Biochemist: The target is a beta-ketoacyl synthase N-terminal domain-containing protein from Actinomycetes.

Target sequence: MVWADQDALAVLATATVTGGDEPDRHRGASFYADPVAWLVADAVGAVFDAAGQSGKGTGTDVGVLAVSEYGTSHTMREVTAMRDRGRVSPLRFAGANPGSVAGLACIVHGLRGPSLMLSMPPPAARPTVALLARAWLTGGVCRRVVVSEHERGPAGHTVRTVVLTSAEARC

Starting minibinder: MALTILPPAKVYDGDVTLEEILEDAREELRPAVEFAKTVAELLRKAGFPVTVTEEVTILNLKDDDGNDKSIVNINAVIQ

Structural biologist: Every structure and binding outcome here is predicted rather than measured.

Biochemist: Binder L61, on strand 3, rests against target V88 and P90. True or false: the L61Y variant is predicted to outperform the starting design.

Structural biologist: True, by a wide margin, and it becomes the incumbent. Tyrosine meets the same residues, and its broad ring probably covers their nonpolar surface better.

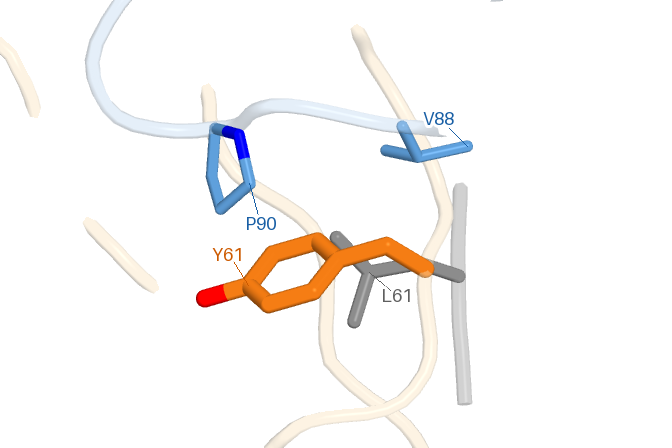
L61Y beside target V88 and P90, with the old side chain gray, the new orange and target residues blue. These views use one predicted model apiece and draw its polar contacts as dashes; the description keeps to bonds found in a majority of the models.

Biochemist: Nearby, binder L59 contacts target V88 and F93. Does L59G bring stronger predicted binding?

Structural biologist: No, it matches the incumbent, so leucine stays. Glycine only grazes target R83 and F93, suggesting that leucine's packing is dispensable.

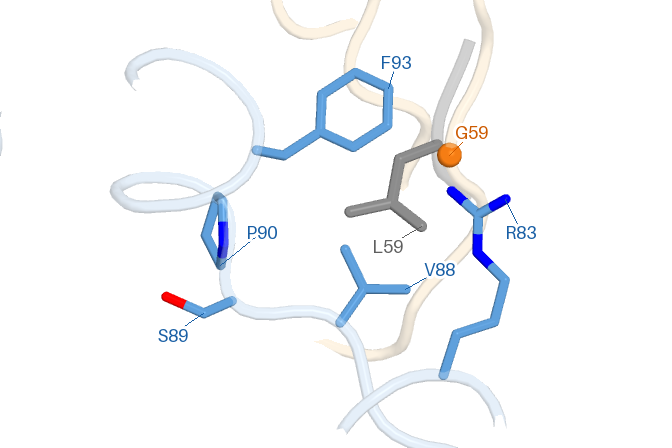
L59G with target R83, V88 and F93.

Biochemist: Binder Y61 covers target V88 and P90. True or false: Y61I strengthens modelled binding.

Structural biologist: False; it weakens, so tyrosine stays. Isoleucine keeps V88 but loses P90, perhaps lacking the ring's reach.

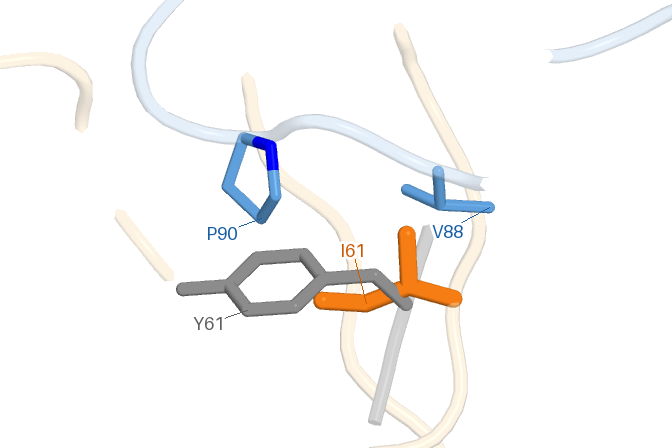
Y61I with target V88 and P90.

Biochemist: On strand 4, binder I71 lies against target P90 and F93. How does I71V alter the interaction?

Structural biologist: The predicted interaction is essentially unaltered, and isoleucine remains. Valine reaches both partners, so the extra carbon seems unnecessary.

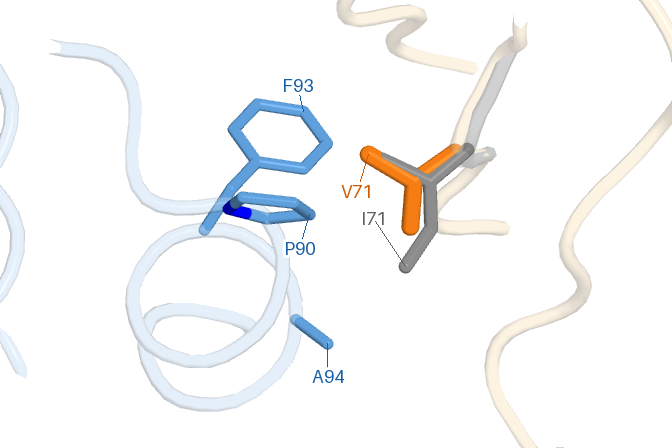
I71V with target P90, F93 and A94.

Biochemist: Binder L43, in the helix, brushes target T128 and L131. How does L43A affect the favourability of binding?

Structural biologist: It goes down in the prediction, so leucine stays. Alanine only skims L131, and binder A46 loses its packing there. A longer side chain may help seat the helix.

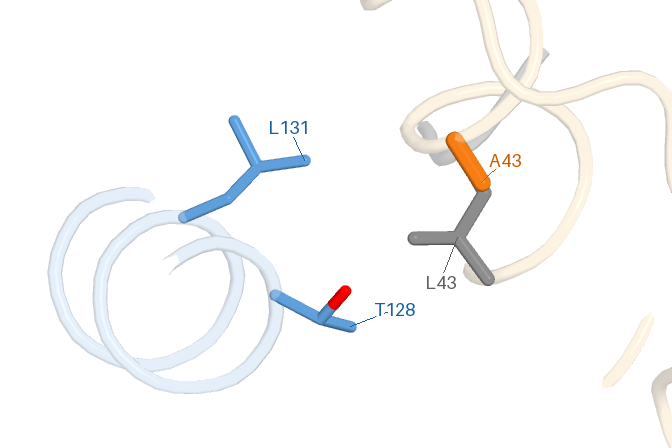
L43A with target T128 and L131.

Biochemist: On strand 1, binder I5 contacts target L116. True or false: the I5H variant would outperform the incumbent.

Structural biologist: True, it is predicted to, and it takes over. Histidine lies against target G103, while the strand's backbone pairing shifts: binder M1 replaces A2 opposite target S119, and binder L3 bonds to target M117. The gain could reflect either the new contact or that rearrangement.

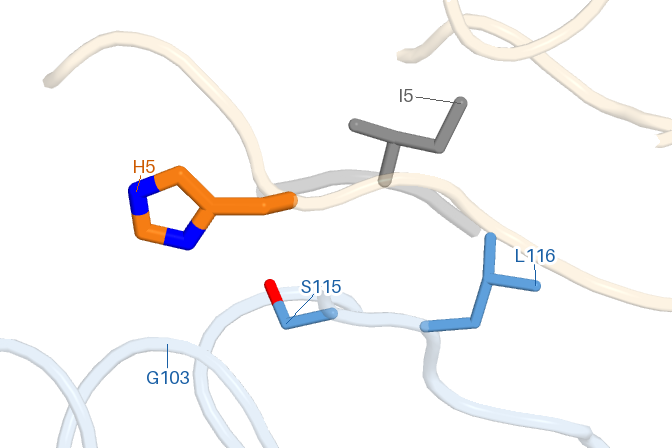
I5H with target G103, S115 and L116.

Biochemist: Back to binder Y61, over target V88 and P90. Does Y61F bring stronger binding?

Structural biologist: No, computed binding is level, and tyrosine is kept. Phenylalanine holds both contacts, which suggests that the ring matters more than the hydroxyl.

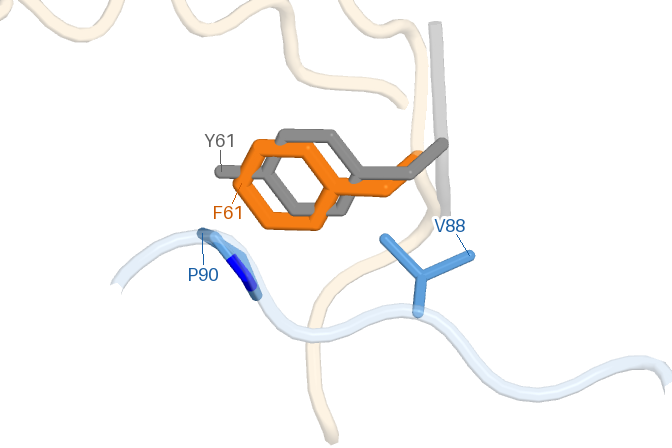
Y61F with target V88 and P90.

Biochemist: Binder N73, on strand 4, hydrogen-bonds to target F93's backbone and nestles against F93 and N97. True or false: N73G strengthens binding.

Structural biologist: False; predicted binding gets far weaker, so asparagine stays. Glycine hardly reaches F93, and strand 1's pairing shifts too. Losing the hydrogen bond and packing is the likely cost, though glycine may also loosen strand 4.

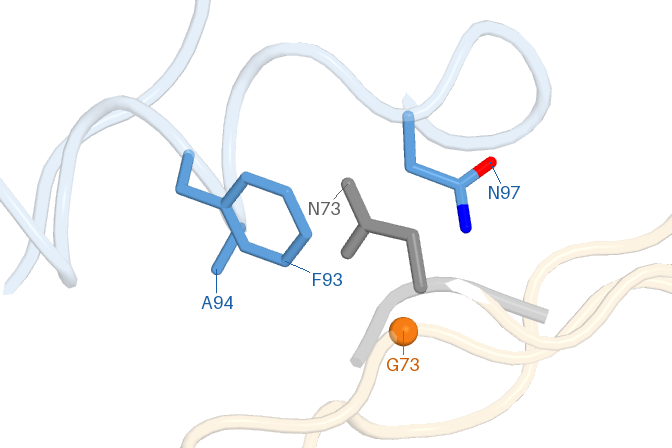
N73G with target F93, A94 and N97.

Biochemist: Binder L6, on strand 1, leans on target N97. State how L6S alters the interaction.

Structural biologist: The modelled interaction is enhanced, making this the incumbent. Serine sits against target G99 and hydrogen-bonds to its backbone, while binder A2 pairs with target S119 again. A small polar group plausibly suits this loop's backbone better than leucine does.

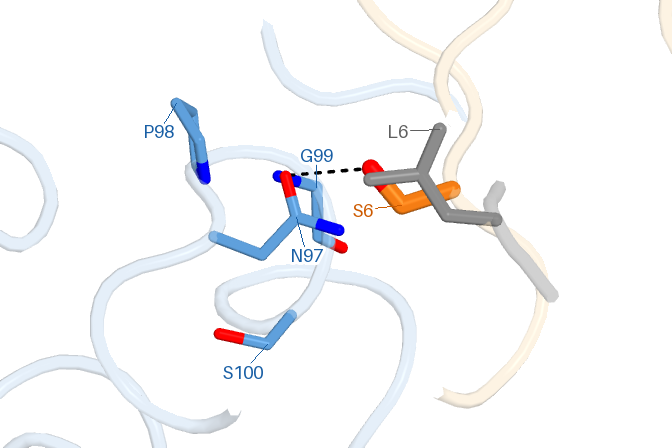
L6S with target N97, P98, G99 and S100.

Biochemist: Binder I71 still contacts target P90 and F93. In this background, how does I71V affect the favourability of binding?

Structural biologist: It is predicted to be unaffected, and the swap is left out. Valine again keeps both contacts, apparently supplying enough nonpolar surface.

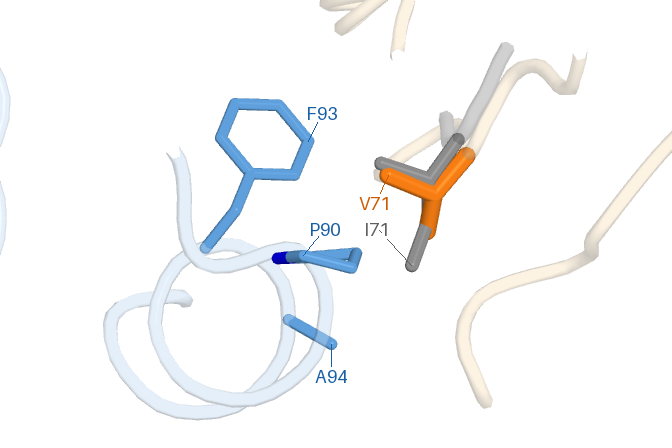
I71V beside target P90, F93 and A94.

Biochemist: Binder H5 now hydrogen-bonds to target S115's backbone. True or false: the H5V variant would outperform the incumbent.

Structural biologist: False, the predictions tie, and histidine remains. Valine merely brushes target S115 and L116. That hydrogen bond therefore seems dispensable, and the contacts don't settle why histidine beats isoleucine in the earlier background.

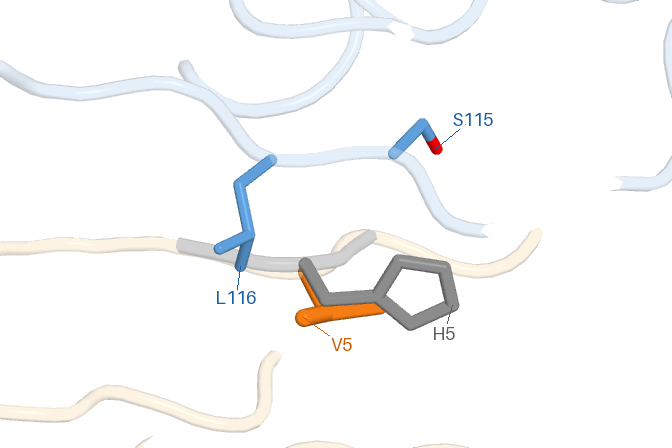
H5V with target S115 and L116.

Biochemist: Consider A2R, P7L, T38A and L42I together. On binder strand 1, A2 pairs with target S119 and P7 has no lasting contact. In the binder helix, T38 has none either, and L42 meets target A135. Do these swaps bring stronger binding?

Structural biologist: Yes, stronger binding is predicted, and all four carry forward. Binder R2 keeps the backbone pairing, L7 grazes target N97, and A38 still lacks a steady partner. Binder I42 contacts target L131 and L132 as well as A135. Elsewhere, binder S6 gains a hydrogen bond to target N97, while binder F35 and L43 pick up target S115 and L132, respectively. Snugger helix packing may contribute, but no single swap can be credited.

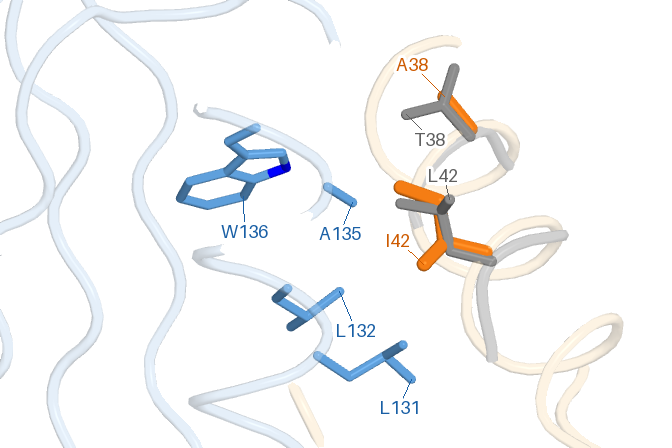
L42I and T38A with target L131, L132, A135 and W136.

Biochemist: Binder T57, on strand 3, skims target F93. True or false: T57Y strengthens binding.

Structural biologist: False; expected binding is essentially unchanged, so threonine stays. Tyrosine also only skims F93, and binder T4 loses contact with target G99. A ring probably adds little unless it settles onto a surface.

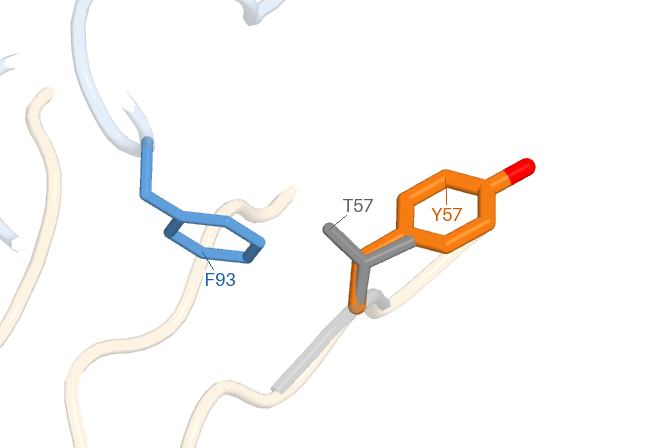
T57Y with target F93.

Biochemist: Binder L43 now rests on target L132. How does L43M alter the interaction?

Structural biologist: It leaves the computed interaction about the same, and leucine is retained. Methionine contacts target T128 instead. Given alanine's result, nonpolar bulk seems more important here than exact shape.

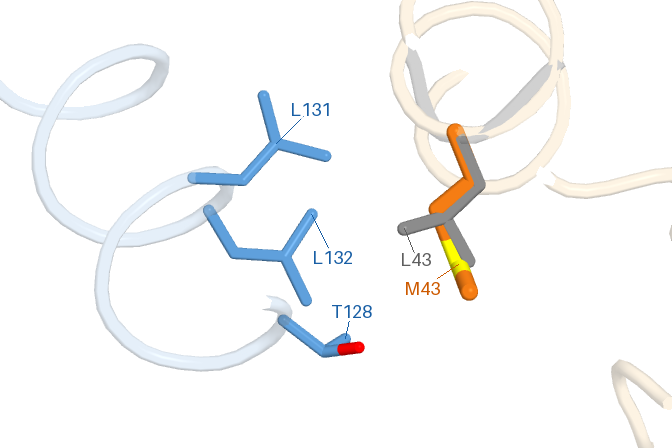
L43M with target T128, L131 and L132.

Biochemist: With binder I71 against target P90 and F93, how does I71K affect the thermodynamic favourability of binding?

Structural biologist: It is about the same in the model, so the incumbent stands. Lysine keeps both contacts, presumably through the hydrocarbon part of its side chain.

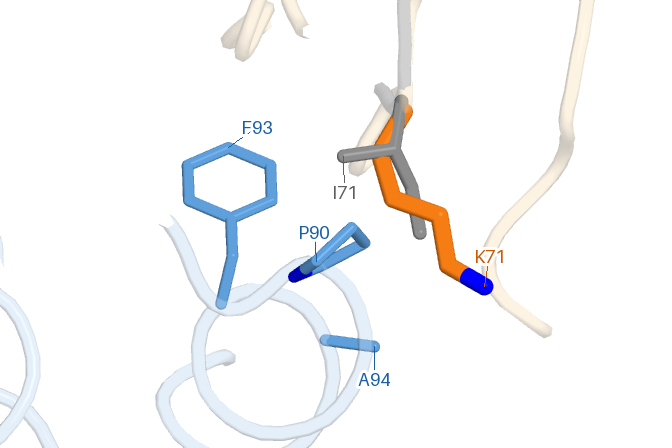
I71K with target P90, F93 and A94.

Biochemist: Which design ranks best overall?

Structural biologist: The one carrying A2R, I5H, L6S, P7L, T38A, L42I and L61Y. Its predicted binding is far better than the start's, with a confidently modelled interface.

Final sequence: MRLTHSLPAKVYDGDVTLEEILEDAREELRPAVEFAKAVAEILRKAGFPVTVTEEVTILNYKDDDGNDKSIVNINAVIQ

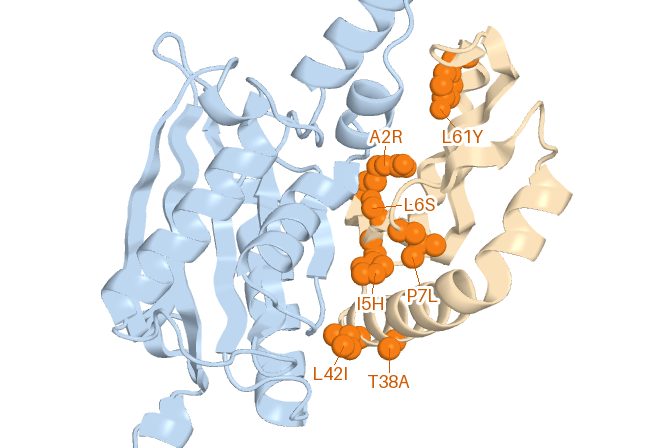
The final complex, with the target pale blue, the binder pale orange and side chains that differ from the start as orange spheres.

Biochemist: What does this target want from a binder?

Structural biologist: The predictions favour an aromatic ring at binder position 61, over target V88 and P90, and asparagine at 73, bonding to target F93's backbone. They favour a first strand paired with target M117 and S119, with a small polar serine at 6 beside target N97 and G99. Binder F35, V39, I42 and L43 form a nonpolar helix face across target L116, L131, L132, A135 and W136, although no variant tests 35 or 39.

Binder positions 57, 59 and 71 tolerate the swaps tried. The predictions argue against leucine or isoleucine at 61, leucine at 6, alanine at 43 and especially glycine at 73.